A tryptophan on a helix of the Tsi6 domain-containing protein from Nitrospirillum is the landmark of the site this nanobody addresses. The site also includes a second tryptophan, aliphatic side chains and several charged residues.

Target sequence: MSDDDDVHEGVIVPDLIRDALARCRRLREQWPDIATFASVHRQLDYLLKVATDPVADRSRLTDIVIGVQAAREVETIDPDLADLLHTINAWANAWAERLATLK

Starting nanobody: QVQLVETGGGLVQAGGSLRLSCAASGNISNIFVMGWFRQAPGKQRELVAAILNTGRTTYADSVKGRFTISRDNTKGSVYLQMNSLKPEDTAVYYCAALTMDSSGTEEEYWGRGTQVTVSS

This is the structural model for those sequences.
């Protein structure tokens, strides 16, 4: 029982990201040729690592563009996924801003 | 630290409505996300609805169109209006909050849960 330690696992953000991943997988099955959904999926995979692994590489948070993709490309196709992406993007931006001030 | 207290659970007939309330107290200025999760017996906990400090909301597919999350900015309370309830909505409903301070430290807070039972 040297456990999946509850103290170090958040639930809220990882569950938001997992929900977005599930929705994104469905969109990729339906529209496999739209590169945007593959790009969103890769960014969400990275963000899930950031949200669940205390030693994850956070240097690429400034490369996250899922908020722009939500507004420009996802919202008209899947507004629920777009809402999730905006939420997750706000979390990623808060991290990136705080890391920049700790330099 | 934040304390979360849920109210409004109970027994209701299918097709009925309930309104859940979550009162947050303590150092609530750093709350980034508040929301509702639920867990039915033998099932994994699932997100129901969440609201950001900006007012942006998200919902699980199974509840969209039937449930509405809202916040009373004057009291720091979050509500879940549940309409057109179904037996599959039967679960313990938990209020949850994520705080994020200026140094990037995150903390999660959870209420004890309130039972919602929807009879057919």
């Amino acid at each position: 029982m040297s456990d999946d330690d509850d103290v170090h696992e958040g639930v809220i953000v990882p569950d938001l990201i997992r929900d977005a991943l599930a929705r994104c997988r469905r969109l990729r099955e339906q529209w496999p040729d739209i590169a945007t959904f593959a790009s969103v999926h890769r960014q969400l995979d990275y963000l899930l690592k950031v949200a669940t692994d205390p030693v994850a590489d956070r240097s690429r948070l400034t490369d996250i563009v899922i908020g722009v993709q939500a507004a420009r490309e996802v919202e008209t196709i899947d507004p629920d996924l777009a809402d999730l992406l905006h939420t997750i993007n706000a979390w990623a931006n808060a991290w990136a801003e705080r890391l920049a001030t700790l330099k | 630290q934040v304390q979360l207290v849920e109210t409004g659970g109970g027994l209701v007939q299918a097709g009925g409505s309930l309104r859940l309330s979550c009162a947050a107290s303590g150092n609530i200025s750093n709350i980034f996300v508040m929301g509702w999760f639920r867990q039915a017996p033998g099932k994994q906990r699932e997100l129901v609805a969440a609201i950001l400090n900006t007012g942006r909301t998200t919902y699980a597919d199974s509840v969209k169109g039937r449930f509405t999350i809202s916040r009373d900015n004057t009291k720091g309370s979050v509500y879940l209006q549940m309409n057109s309830l179904k037996p599959e909505d039967t679960a313990v409903y938990y209020c949850a909050a994520l705080t994020m301070d200026s140094s990037g430290t995150e903390e999660e807070y959870w209420g004890r849960g309130t039972q919602v039972t929807v009879s057919s």

Every structure and binding outcome here is a computational prediction, not a measurement. Numbering is sequential along each chain rather than by an antibody scheme, and the tryptophans are target W91 and W95. All mutations are in the binder, and each round is compared with the template, the best design so far.

## Round 1

Problem: Sort T58I+E108D into one of three bins: stronger binder, weaker binder, or no change.

Solution: A far weaker predicted binder. In the template, T58 in CDR2 rests on target L84, while E108 in CDR3 lies along target G10, V11 and I12, hydrogen bonding to the backbone of the latter two. The variant has no reliable pose. Aspartate may be too short to reach that backbone, but T58I could also be responsible.

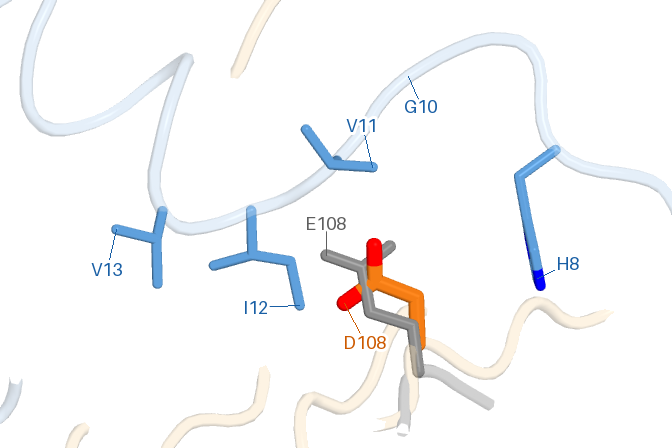
E108D near target G10, V11 and I12, with the old side chain gray, the new one orange and target residues blue. Throughout, dashed lines are the polar contacts of just the one model drawn; the text counts only contacts that most of the models share.

## Round 2

Problem: If R56Y+E108V were made, would binding to the target suffer?

Solution: Yes, predicted binding suffers greatly, and the binder's placement becomes uncertain. R56 in CDR2, which leans on target H86, loses its charge, and valine at 108 cannot make glutamate's side-chain hydrogen bonds. Either change could explain the drop.

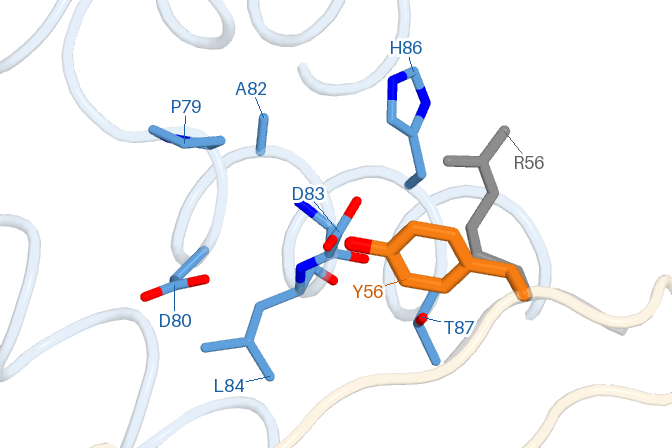
R56Y, laid onto the template's pose, near target D83, H86 and T87.

## Round 3

Problem: Would you expect S103I+E106Y to help this binder engage the target?

Solution: No, it is predicted to hinder engagement severely. In CDR3, S103 only grazes target L102, whereas E106 hydrogen bonds to target W91 and W95. No dependable pose remains. A bulky tyrosine may fit poorly against those indole rings, though its effect cannot be separated from S103I.

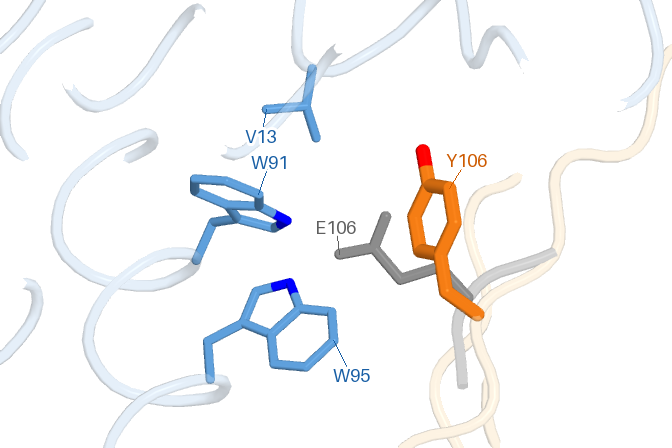
E106Y, laid onto the template's pose, beside target V13, W91 and W95.

## Round 4

Problem: True or false: F32Y makes the nanobody a weaker binder.

Solution: True, it is predicted to become far weaker. F32 in CDR1 sits against target A90 and W91, and with tyrosine the complex cannot be placed confidently. The only addition is a hydroxyl, suggesting that this nonpolar patch lacks room or a polar partner for it.

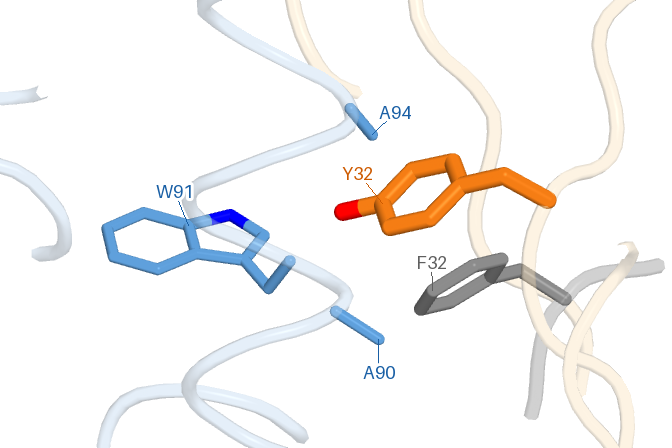
F32Y beside target A90, W91 and A94.

## Round 5

Problem: Does F32P weaken the interaction between binder and target?

Solution: Yes, the modelled interaction weakens sharply, leaving no trustworthy pose. Proline removes the aromatic face that meets target A90 and W91, and its constrained backbone may also distort CDR1.

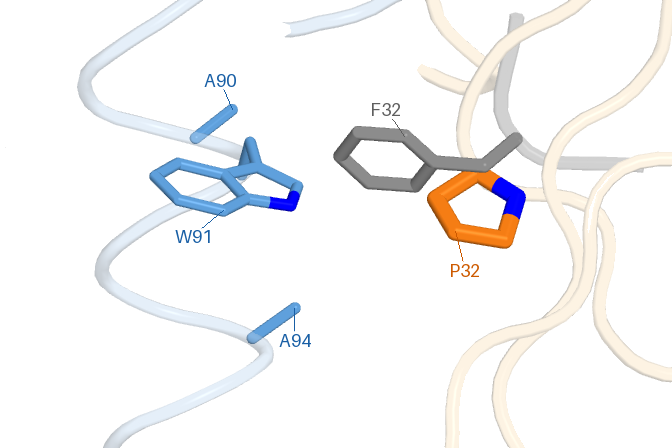
F32P beside target A90, W91 and A94.

## Round 6

Problem: Tell me whether Y59D+E106I affects how the binder binds the target.

Solution: It seems to: predicted binding weakens greatly, with no settled pose. Y59 in CDR2 merely brushes target R23, so aspartate there is not assured of a salt bridge. Isoleucine at 106 cannot accept hydrogen bonds from the target tryptophans, a plausible cause that this pair does not isolate.

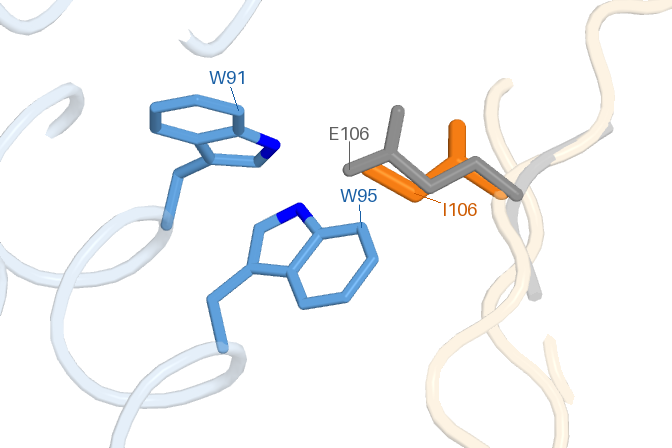
E106I, laid onto the template's pose, beside target W91 and W95.

## Round 7

Problem: Does F32V belong under stronger binder, weaker binder, or no change?

Solution: Weaker binder, by a wide predicted margin. Valine is nonpolar, yet the pose becomes unreliable. Its short, branched side chain probably cannot cover target A90 and W91 as a phenyl ring does.

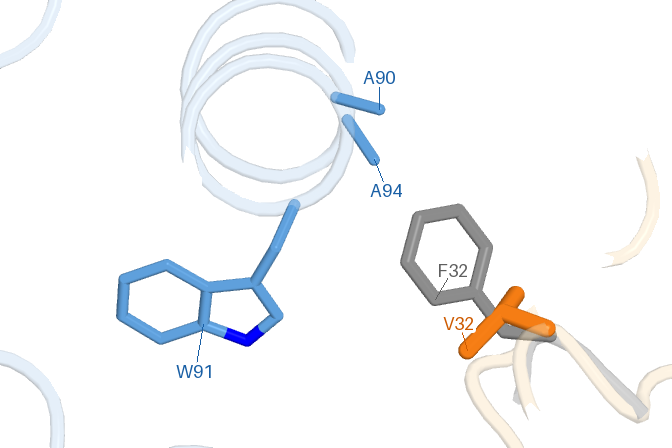
F32V, laid onto the template's pose, near target A90, W91 and A94.

## Round 8

Problem: If F32I+S102R were made, would binding suffer?

Solution: Yes, computed binding suffers heavily, and no convincing pose emerges. Isoleucine removes the ring beside target W91, while S102R in CDR3 puts a positive charge near target R98, which serine only skims. Poor packing and repulsion might both contribute.

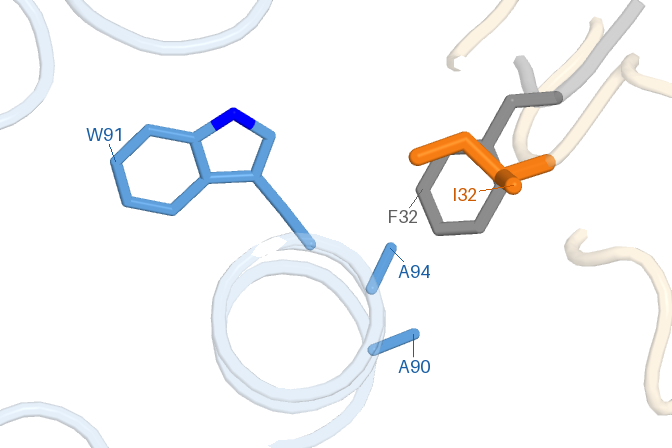
F32I near target A90, W91 and A94.

## Round 9

Problem: Would you expect S102D to help the binder engage the target?

Solution: No, predicted engagement seems unaffected, and the template stays. Aspartate could in principle pair with target R98, but serine's marginal contact gives way to no lasting contact at all. A nearby opposite charge does not guarantee a salt bridge.

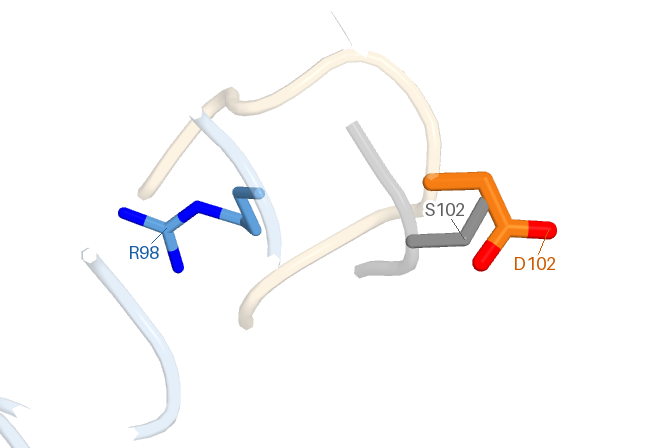
S102D near target R98.

## Round 10

Problem: True or false: L98V makes the nanobody a weaker binder.

Solution: True, it becomes weaker in the prediction. Binder L98 in CDR3 just reaches target I12, V13 and W91. With valine the pose is uncertain, perhaps because the shorter side chain leaves a gap over this hydrophobic surface.

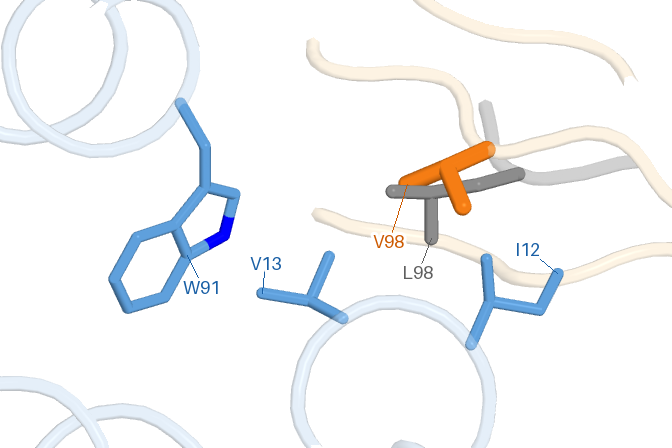
L98V near target I12, V13 and W91.

## Round 11

Problem: Does L98H+M100F weaken the interaction?

Solution: Yes, it weakens the predicted interaction, and placement is doubtful. Beside the lightly engaged L98, binder M100 in CDR3 nestles among target W91, A94, W95 and R98. Rigid phenylalanine may follow that surface less well than flexible methionine, although histidine's share is unknown.

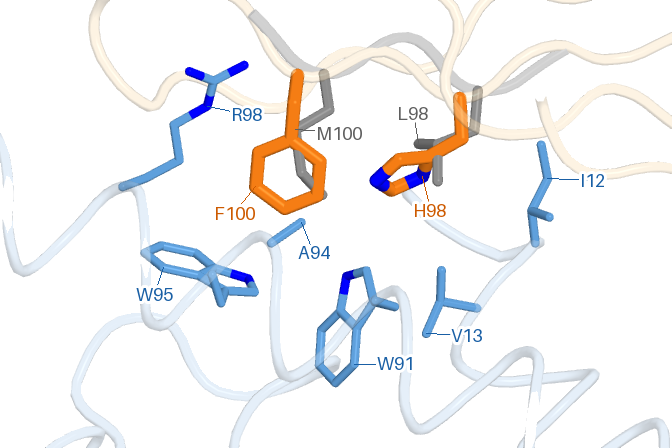
L98H+M100F among target I12, V13, W91, A94, W95 and R98.

## Round 12

Problem: Tell me whether L98H+E106Q affects binding.

Solution: It seems to: predicted binding improves, and both mutations enter the template. H98 settles against target V13, which leucine only grazes. Q106 keeps the hydrogen bond to target W91 and still lies against target W95, whose hydrogen bond now involves the backbone of binder G104 instead. Binder V33 gains contact with target I12, while M100 loses target W91 and W110 loses target V11.

Glutamine preserves glutamate's length and ability to accept hydrogen bonds, which may distinguish it from tyrosine and isoleucine. Neither mutation is tested alone, so the credit belongs to the pair.

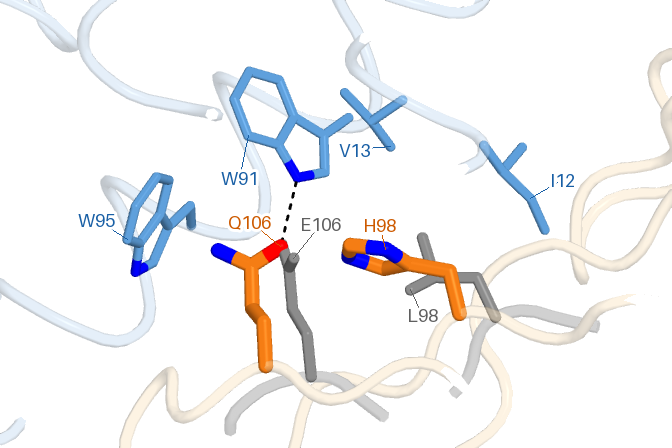
L98H+E106Q near target I12, V13, W91 and W95.

## Round 13

Problem: Sort T57A into a bin: stronger binder, weaker binder, or no change.

Solution: A stronger predicted binder, so T57A is carried forward. T57 in CDR2 hardly reaches target D83, and alanine makes no persistent contact. However, binder T58 now meets target D83, and framework L47 meets target D15. The benefit looks indirect, as if a smaller side chain lets its neighbours settle closer.

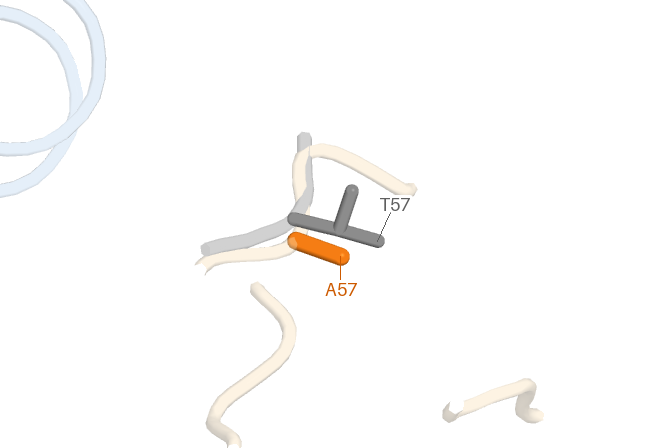
T57A, with no target residue close enough to be drawn.

## Round 14

Problem: If F32S+V33N were made, would binding suffer?

Solution: Yes, predicted binding suffers badly. In the template's CDR1, F32 covers target A90, W91 and A94, and V33 touches target I12. Making both polar leaves no credible pose, probably through lost hydrophobic packing at one or both positions.

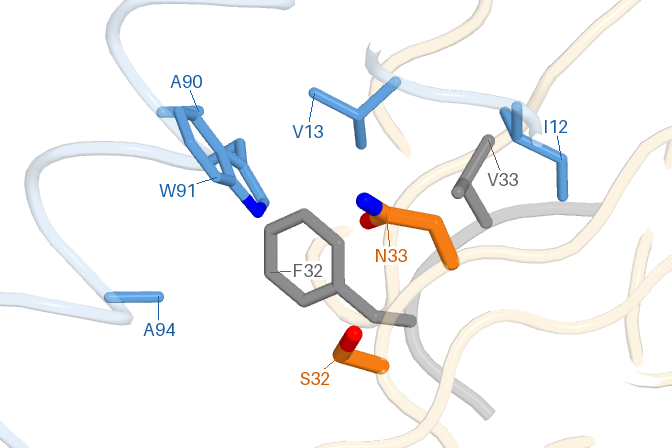
F32S+V33N near target I12, V13, A90, W91 and A94.

## Round 15

Problem: Would you expect F32H to help engagement?

Solution: No, it is expected to hinder it. Histidine leaves target A90, W91 and A94 to lie against target T87 and hydrogen bond to its backbone. The pose shifts: binder V33 and L52 gain target L16, but L47 loses target D15 and L16, and R56 loses target H86. A smaller, polar ring seems a poor substitute on the original patch, despite the new hydrogen bond.

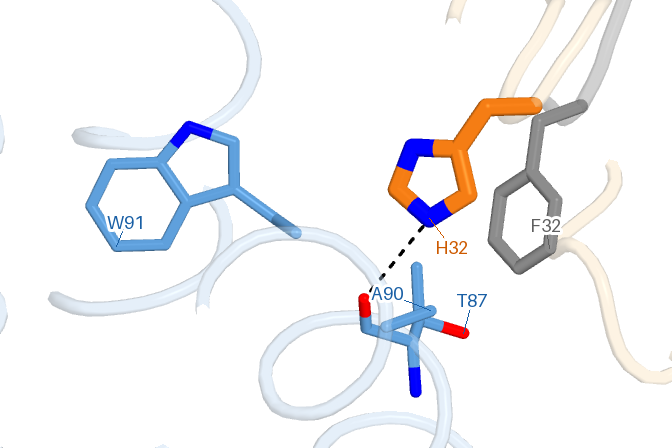
F32H near target T87, A90 and W91, with the old binder laid onto the new pose.

## Round 16

Problem: True or false: V33I+R56Q makes the nanobody a weaker binder.

Solution: False, it is predicted to bind more strongly and becomes the template. I33 keeps valine's contact with target I12. Q56 stays against target H86 but gives up arginine's contact with target T87 and its salt bridge to target D83, which framework K64 takes over. Fuller packing by isoleucine or this exchange of charge partners could account for the gain.

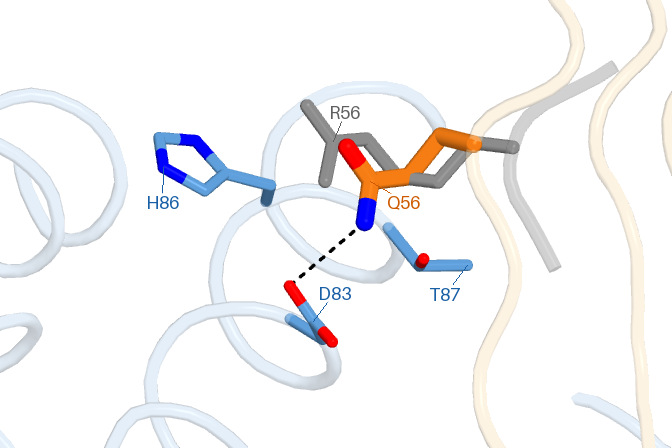
R56Q beside target D83, H86 and T87.

## Round 17

Problem: Does A50R+A57V weaken the interaction?

Solution: Yes, the computed interaction is far weaker, and the template stays. In CDR2, A50 and A57 only brush target L16 and D83, respectively. R50 presses on target L16 and forms salt bridges with target D15 and D19, while V57 has no steady partner. The pose shifts, moving binder F32 off target A90, W91 and A94 and onto target T87. Added bulk at either position may displace the binder, costing more than the salt bridges return.

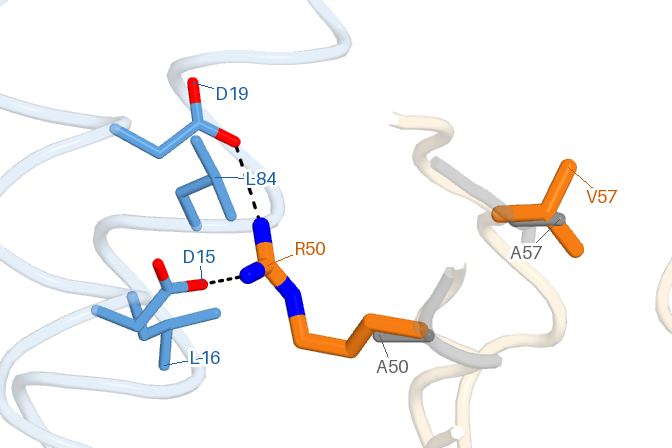
A50R+A57V near target D15, L16, D19 and L84, with the old binder laid onto the new pose.

## What this target wants

The best design carries V33I+R56Q+T57A+L98H+E106Q. It is predicted to bind far better than the starting nanobody, with a confidently modelled interface.

Final sequence: QVQLVETGGGLVQAGGSLRLSCAASGNISNIFIMGWFRQAPGKQRELVAAILNTGQATYADSVKGRFTISRDNTKGSVYLQMNSLKPEDTAVYYCAAHTMDSSGTQEEYWGRGTQVTVSS

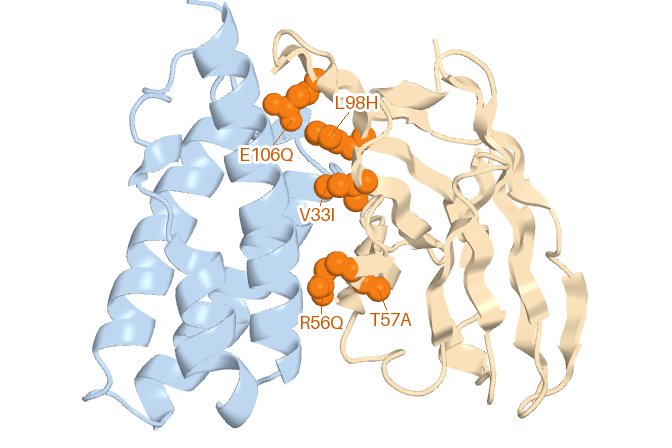
The whole final complex, with the target pale blue, the binder pale orange and side chains that differ from the start as orange spheres.

The predictions most clearly favor phenylalanine at binder position 32, against target A90, W91 and A94. Around it, they favor flexible M100 against target A94, W95 and R98, and a hydrogen bond acceptor of glutamine's length at 106 for target W91. Along target V11 to V13, the favored design offers aliphatic I33, the ring of H98, framework F37 and an E108 long enough to reach the backbone. The preferences at 33, 100, 106 and 108, and for histidine at 98, rest on paired mutations and are less certain.

Near target D80 to H86, the predictions favor a small alanine at binder position 57, with Q56 and T58 making the contacts. Binder K64 pairs with target D80 and D83, and D61 with target R23 and R26, although neither is varied.

The predictions argue against replacing binder F32, shortening 98 to valine, and combinations that put hydrophobic side chains at 106 or 108 or enlarge 50 and 57. New polar contacts appear to be a poor trade when they come with the loss of packing between position 32 and target W91.